Biochemist: Which surface of the target does the binder cover?

Structural biologist: A patch of strands, neighbouring loops and one helical face on UDP-glucose 4-epimerase from Cupriavidus sp. USMAA2-4, possibly just one domain of the enzyme. Every structure and outcome here is a model's prediction, plausible but untested by experiment.

Biochemist: The target sequence is MLGCLHNREASMANITLTTYRGIQVILEQKPGEDFCTGWIRYRDSRNGHPVSKPIQNDNGSSHFMSADDVVAAGRTLINTLFPAPE

The starting design, a 94-residue minibinder, is DMEMVEFAEKQIKKLRKEAKKVSGDKELINFAVMRLRRSALKLYKRKMKEIKKSGGKKKATKKIRKEFKKEVKKAKKKRLKSFRRIVAIQKADQ

Backbone model:
């Protein structure tokens, strides 16, 4: 049996998909999983410490079947945390 | 099953080609391709189990192969749609 569809699946894919309002939205795909996850990363303006927050759907799950849903949810999280005056 | 593998590889190559028409972001293209490859591999393993359980009968194998091809095409369409939406989001951030 040839596993000829198997290629570089062991590679973790971590990409900075977008920087939205100066905040990183990071897309992540772990080996062997059908879902993807994501994080937002920024520096706390009050103390300068780096902050990473997981992106969650409406059910509170960090598991998304579509990468664009991770990105959309991440932008919503950013807007919730940092309401835009503009 | 070489027929299913060749079909899946063809769909993966099509996704890469179609994605290149939408964006030059090589990392995003590779991410989309990787996700389709994983989905196709999972579908392939499941369909091979179905063929084995059917005893390898010619009729059942043909039907299972048709189902596989349909599911891989659907997966490719979903990956391309997601890719286009991400590219649109990236452009809106400019």
């Amino acid at each position: 049996m040839l596993g000829c569809l198997h290629n570089r699946e062991a590679s973790m894919a971590n990409i900075t998909l977008t920087t939205y309002r100066g905040i990183q939205v990071i897309l992540e795909q772990k080996p062997g999983e059908d879902f993807c996850t994501g994080w937002i990363r920024y520096r706390d303006s009050r103390n300068g410490h780096p902050v990473s927050k997981p992106i969650q759907n409406d059910n509170g799950s960090s598991h998304f079947m579509s990468a664009d849903d991770v990105v959309a949810a991440g932008r919503t999280l950013i807007n919730t945390l940092f309401p835009a005056p503009e | 099953d070489m027929e299913m593998v060749e079909f899946a590889e063809k769909q993966i190559k099509k996704l890469r080609k179609e994605a290149k028409k939408v964006s030059g972001d090589k990392e995003l293209i590779n991410f989309a391709v990787m996700r389709l490859r994983r989905s196709a591999l999972k579908l392939y393993k499941r369909k091979m189990k179905e063929i084995k359980k059917s005893g390898g009968k010619k009729k059942a194998t043909k039907k299972i192969r048709k189902e596989f091809k349909k599911e891989v095409k659907k997966a490719k369409k979903k990956r391309l749609k997601s890719f286009r939406r991400i590219v649109a989001i990236q452009k809106a951030d400019q």

We call the best design so far the template and compare each trial with it. What does K17R/E27D do, in the binder's first and second helices?

Structural biologist: It is predicted to boost binding greatly, and the pair becomes the template. The start has no reliable placement on the target. Now the binder's Asp27 rests against target Ile15, while its Arg17 makes no lasting contact. Both swaps keep their charge, and since they arrive together, neither can take the credit.

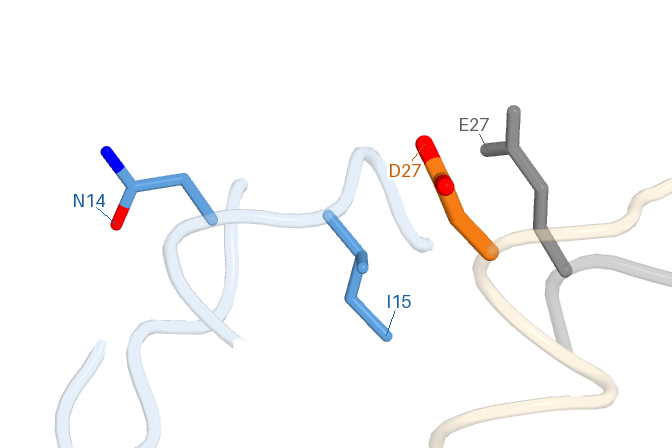
E27D beside target Asn14 and Ile15, with the old side chain gray, the new one orange and target residues blue. Each close-up shows one of several predicted models, with close polar atoms joined by dashes; the text counts only contacts that most of the models share.

Biochemist: What about R37S, in the second helix?

Structural biologist: It ranks far worse. The binder's Arg37 lies against target Leu5, and with serine the model cannot place the binder confidently. Serine may be too short for this position, and it is also a poorer helix former.

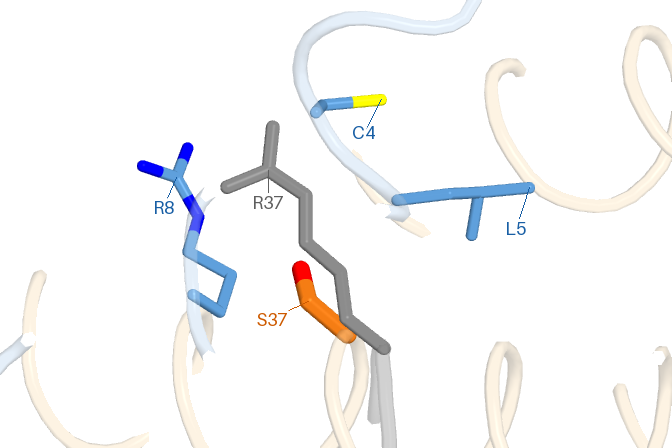
R37S with target Cys4, Leu5 and Arg8.

Biochemist: And V5Y, in the first helix?

Structural biologist: Predicted binding is much weaker. The binder's Val5 makes a hydrophobic contact with target Leu2, whereas the tyrosine variant has no dependable pose. A large ring probably fits poorly where a compact branched side chain sits.

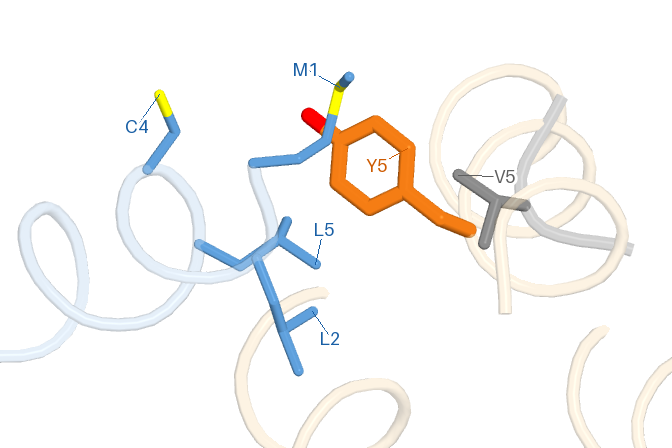
V5Y with target Met1, Leu2, Cys4 and Leu5.

Biochemist: How does R35Q fare, in the second helix?

Structural biologist: It underperforms in silico. The binder's Arg35 hydrogen-bonds to target Gln29 and the backbone of target Met65. Glutamine only grazes Gln29. Although polar, it seems to lack the reach and the spread of donors that let arginine bridge those loop residues.

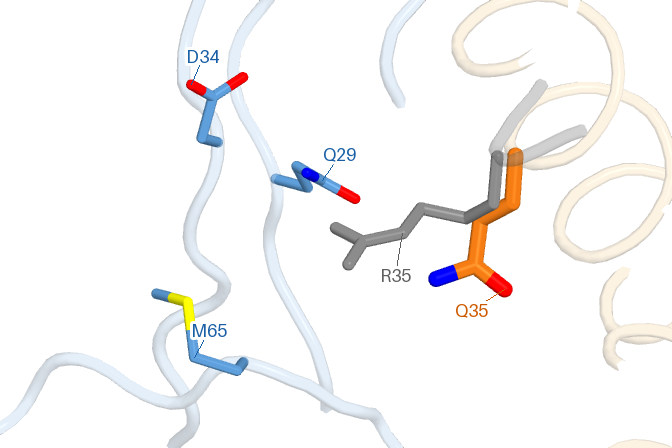
R35Q with target Gln29, Asp34 and Met65.

Biochemist: What happens with R37K/S82N, in the second and third helices?

Structural biologist: The pair is predicted to be very damaging. In the template, Arg37 touches target Leu5 and Ser82 hydrogen-bonds to target Asp68, but the variant's placement is uncertain. Lysine keeps the charge and asparagine can still donate a hydrogen bond, so geometry may matter, though either swap could be responsible.

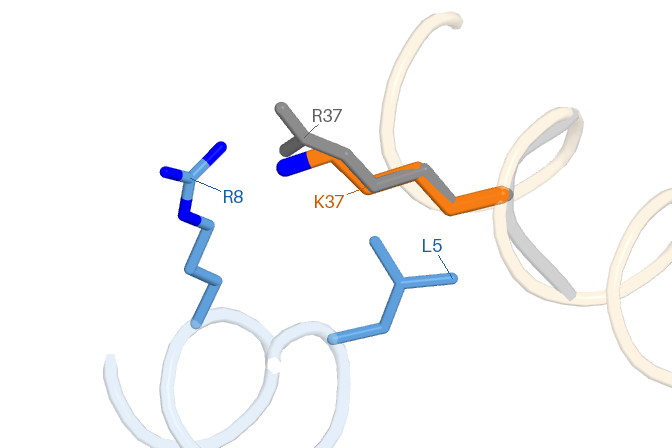
R37K laid onto the template's pose, with target Leu5 and Arg8.

Biochemist: And R35I/Q94M, in the second helix and at the binder's C-terminus?

Structural biologist: That ranks far worse, with no trustworthy pose. Isoleucine's side chain cannot form the hydrogen bonds that the binder's Arg35 makes to target Gln29 and Met65, while its Gln94 has no stable contact to lose. I suspect the arginine's removal, given R35Q, but this trial does not separate the swaps.

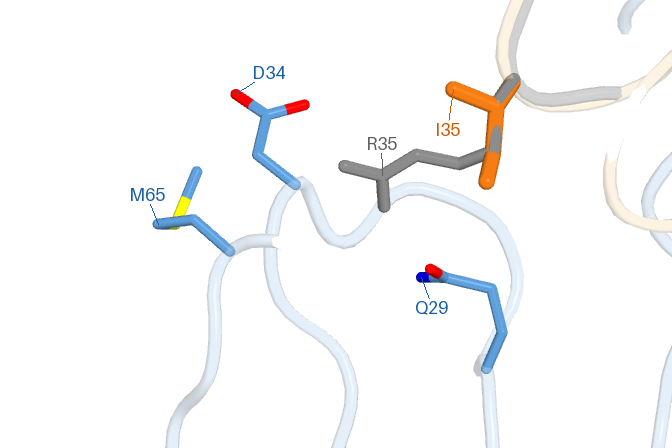
R35I laid onto the template's pose, with target Gln29, Asp34 and Met65.

Biochemist: What does R85E do in the third helix?

Structural biologist: It is predicted to diminish binding sharply. The binder's Arg85 forms a salt bridge with Asp68 on the target's helix, and with glutamate no clear pose emerges. Reversing the charge likely turns attraction into repulsion.

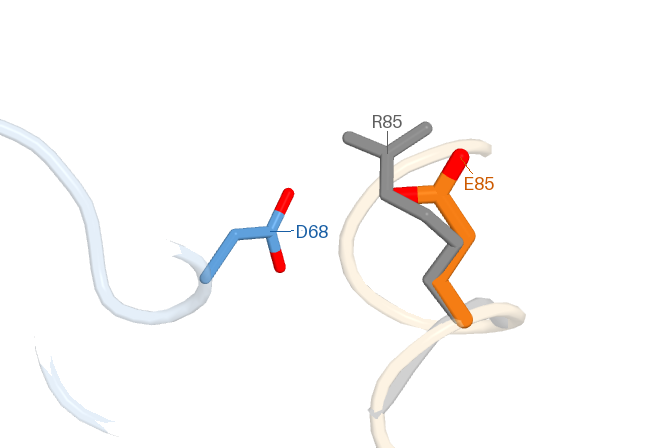
R85E laid onto the template's pose, with target Asp68.

Biochemist: What about R37W, back in the second helix?

Structural biologist: It ranks worse, and the binding arrangement becomes uncertain. Tryptophan offers plenty of nonpolar surface in place of the arginine that touches target Leu5, so hydrophobic bulk alone does not appear to satisfy this position.

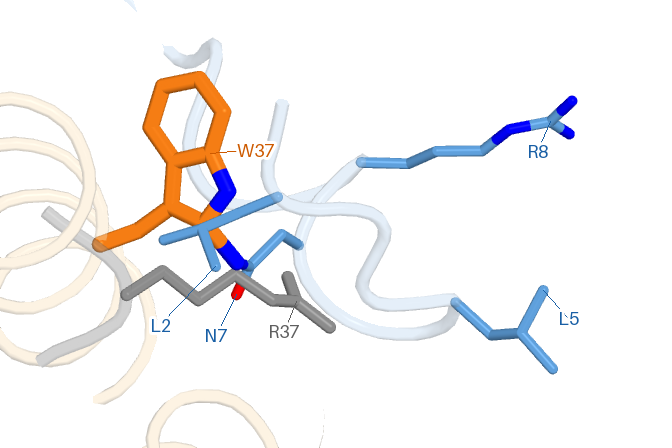
R37W with target Leu2, Leu5, Asn7 and Arg8.

Biochemist: And A40Y, a turn further along that helix?

Structural biologist: It underperforms badly in silico. The binder's Ala40 has no persistent target contact, yet tyrosine leaves the binder without a settled position. The contacts do not explain this, though crowding is possible.

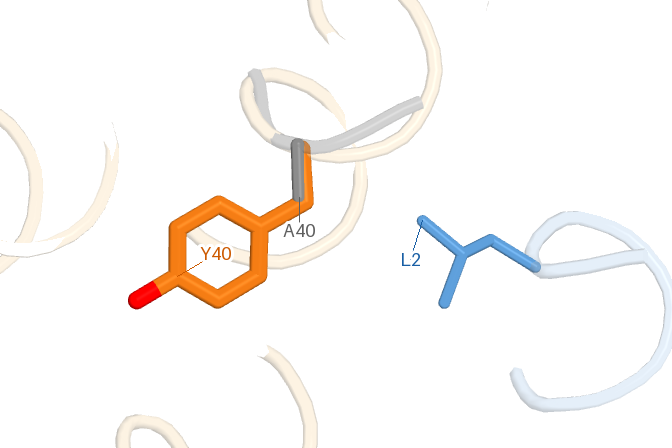
A40Y with target Leu2.

Biochemist: How about D27V, near the start of the second helix?

Structural biologist: Predicted binding is far weaker. The binder's Asp27 leans on target Ile15, so valine might look a natural partner, but the pose is no longer reliable. Aspartate often stabilizes the beginning of a helix, and valine may forfeit that benefit.

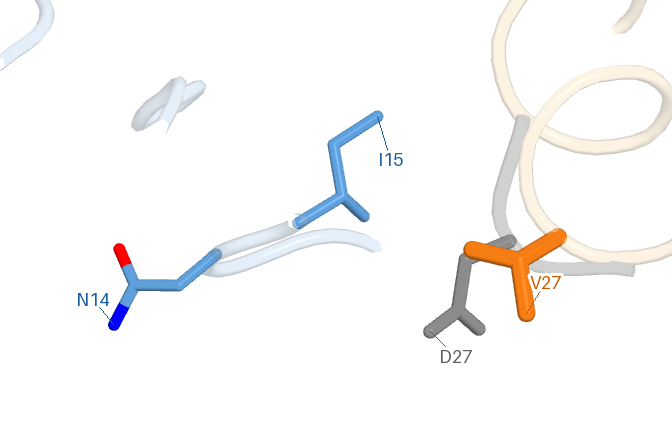
D27V with target Asn14 and Ile15.

Biochemist: What comes of Q90I, in the third helix?

Structural biologist: It is predicted to diminish binding. The binder's Gln90 hydrogen-bonds to the backbone of target Leu17 and nestles against Leu17 and Thr18. Isoleucine keeps only the Thr18 contact, and the binder's Ile89 and Asp93 lose their packing and hydrogen bond, respectively, with that threonine. New contacts elsewhere, including binder Phe31 against target Glu28, apparently do not compensate. This strand's backbone seems to need a polar partner.

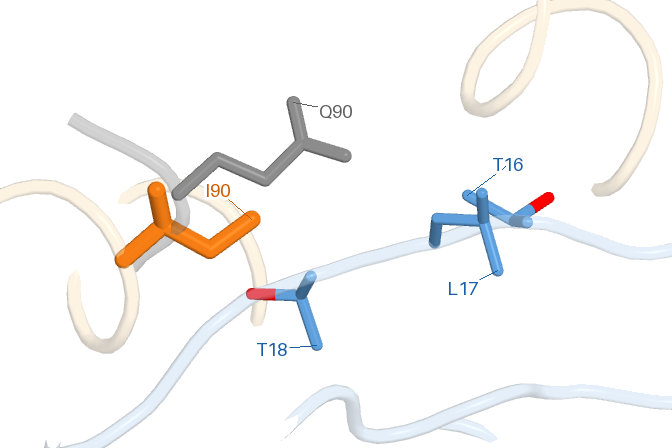
Q90I with target Thr16, Leu17 and Thr18.

Biochemist: And R37Q, in the second helix?

Structural biologist: It is predicted to be tolerated, ranking about level, so the template keeps arginine. Glutamine merely brushes target Leu5 and His6, which suggests that neither positive charge nor close packing on Leu5 is essential. A fairly long, flexible side chain with a branched polar tip may be enough.

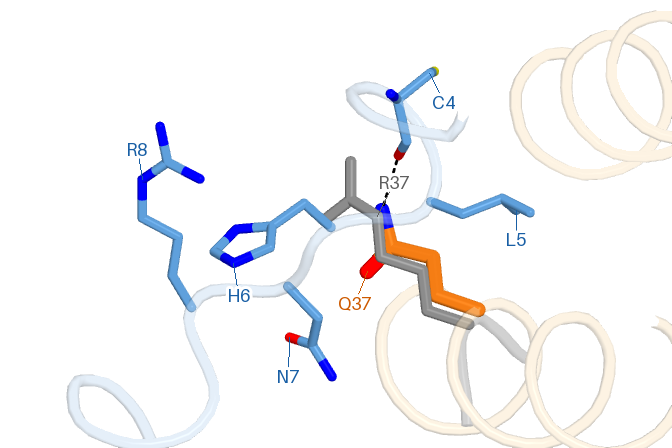
R37Q with target Cys4, Leu5, His6, Asn7 and Arg8.

Biochemist: What about D93S, at the end of the third helix?

Structural biologist: It is predicted to be highly damaging. The binder's Asp93 hydrogen-bonds to target Thr18, lies against Tyr20 and forms a salt bridge with Arg75, linking strand to helix. With serine, the model finds no convincing placement. A short, neutral hydroxyl probably cannot replace that carboxylate.

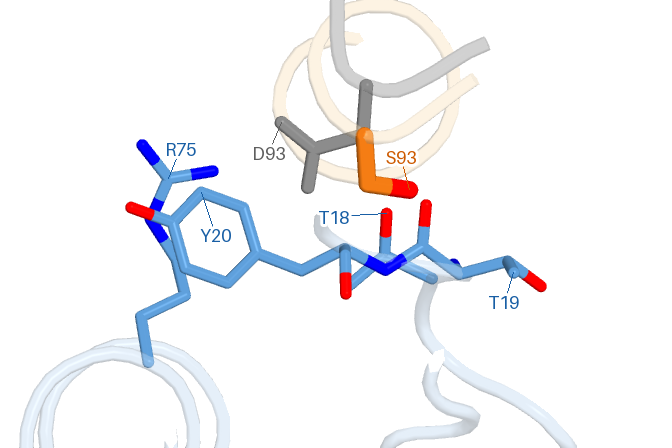
D93S laid onto the template's pose, with target Thr18, Thr19, Tyr20 and Arg75.

Biochemist: How does E9R/R37M do, across the first and second helices?

Structural biologist: It ranks much worse, and the pose is unresolved. The binder's Glu9 has no regular target contact, while its Arg37 touches target Leu5. Methionine keeps length but lacks a strongly polar tip, and the other swap reverses a charge. Either could be the cause.

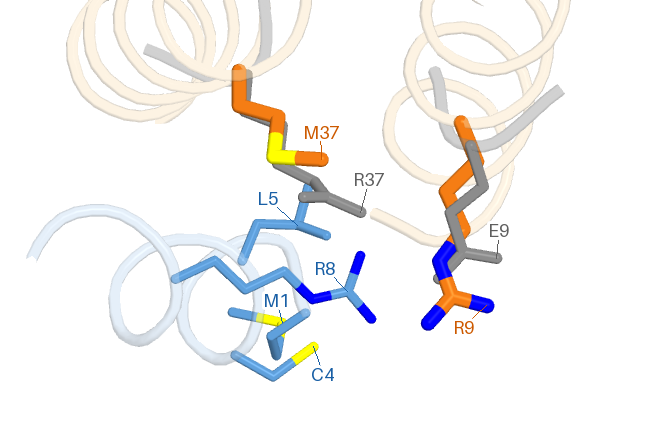
E9R and R37M with target Met1, Cys4, Leu5 and Arg8.

Biochemist: And Q90R, in the third helix?

Structural biologist: It outperforms the template by a wide margin in silico and replaces it. The binder's Arg90 keeps glutamine's hydrogen bond to the target Leu17 backbone and its packing on Leu17 and Thr18, and adds a hydrogen bond to the Thr16 backbone. Binder Met34 also gains contact with target Met12. Arginine's longer reach and extra donors likely suit the strand's carbonyls, which isoleucine's side chain cannot bond to.

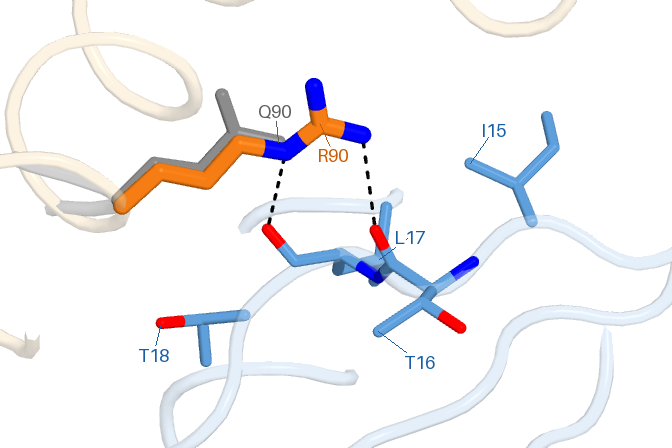
Q90R with target Ile15, Thr16, Leu17 and Thr18.

Biochemist: What does A32Y do in the second helix?

Structural biologist: It is predicted to be advantageous and joins the template. Alanine has no consistent target contact, and tyrosine only skims target Ala67. Binder Leu28 gains contact with target Ile15, while binder Val5, Phe31 and Arg38 lose their packing on target Leu5, Ala67 and Glu9, respectively. The interface may settle differently, but these contacts do not clearly explain the gain.

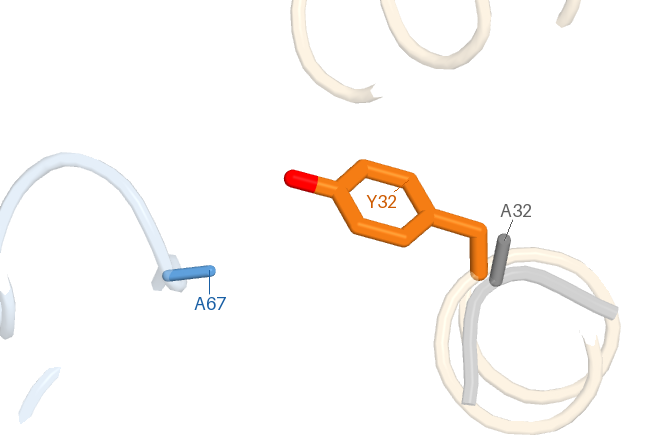
A32Y with target Ala67.

Biochemist: And F31I, right beside it?

Structural biologist: Predicted binding is weaker, so phenylalanine stays. The binder's Phe31 sits against target Met12, Ile15, Leu27 and Gln29. Isoleucine retains Ile15 and Leu27 and picks up Ala13, but loses Met12 and Gln29. Despite added packing by binder Arg85 and Arg90, the smaller side chain seems to cover this patch less well than a broad ring.

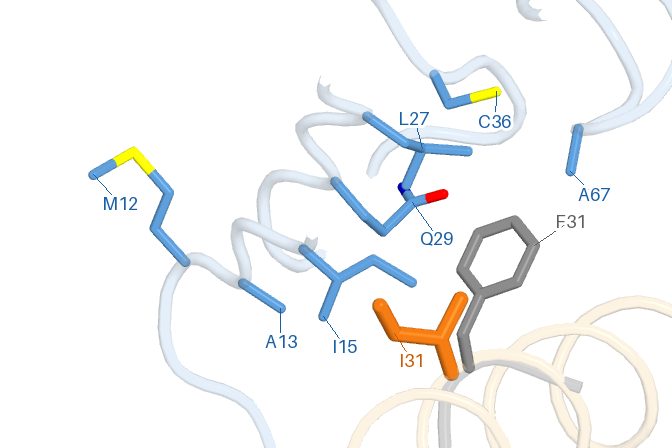
F31I with target Met12, Ala13, Ile15, Leu27, Gln29, Cys36 and Ala67.

Biochemist: Which design comes out best overall?

Structural biologist: The one carrying K17R/E27D/A32Y/Q90R. It ranks far better than the start, and its interface is confidently predicted.

Its sequence is DMEMVEFAEKQIKKLRREAKKVSGDKDLINFYVMRLRRSALKLYKRKMKEIKKSGGKKKATKKIRKEFKKEVKKAKKKRLKSFRRIVAIRKADQ

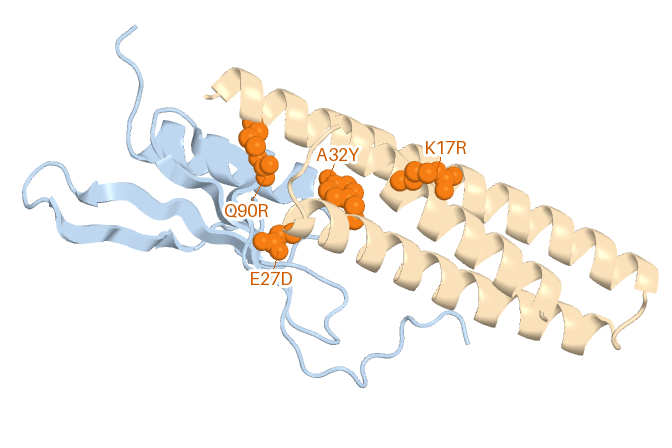
The final complex, with the target pale blue, the binder pale orange and side chains that differ from the start as orange spheres.

Biochemist: So what does this target want from a binder?

Structural biologist: The predictions favor hydrophobic packing supported by well-placed polar groups. On the binder's second helix, that means a broad ring at Phe31 against the target patch around Ile15 and Leu27, flanked by binder Leu28 and Met34. They also favor aspartate at binder position 27, tyrosine at 32, and Arg35 for reaching target Gln29 and the nearby loop backbone. Binder Arg38 bonds to the target Glu33 backbone and binder Lys42 pairs with target Asp34, though no trial tests either.

On the third helix, they favor Arg85 opposite target Asp68, Arg90 donating to the target's strand backbone, and acidic Asp93 facing target Thr18 and Arg75. Binder Ser82 also bonds to target Asp68, while binder Ile86 and Ile89 cover target Val71. Near the target's N-terminus, compact binder Val5 and either arginine or glutamine at binder position 37 fare best.

The predictions argue against tyrosine at binder positions 5 and 40, serine or tryptophan at 37, a negative charge at 85, and losing the carboxylate at 27 or 93. They also disfavor shrinking the binder's Phe31 or Arg35, and putting a nonpolar side chain at 90, where the target's backbone offers hydrogen bonds.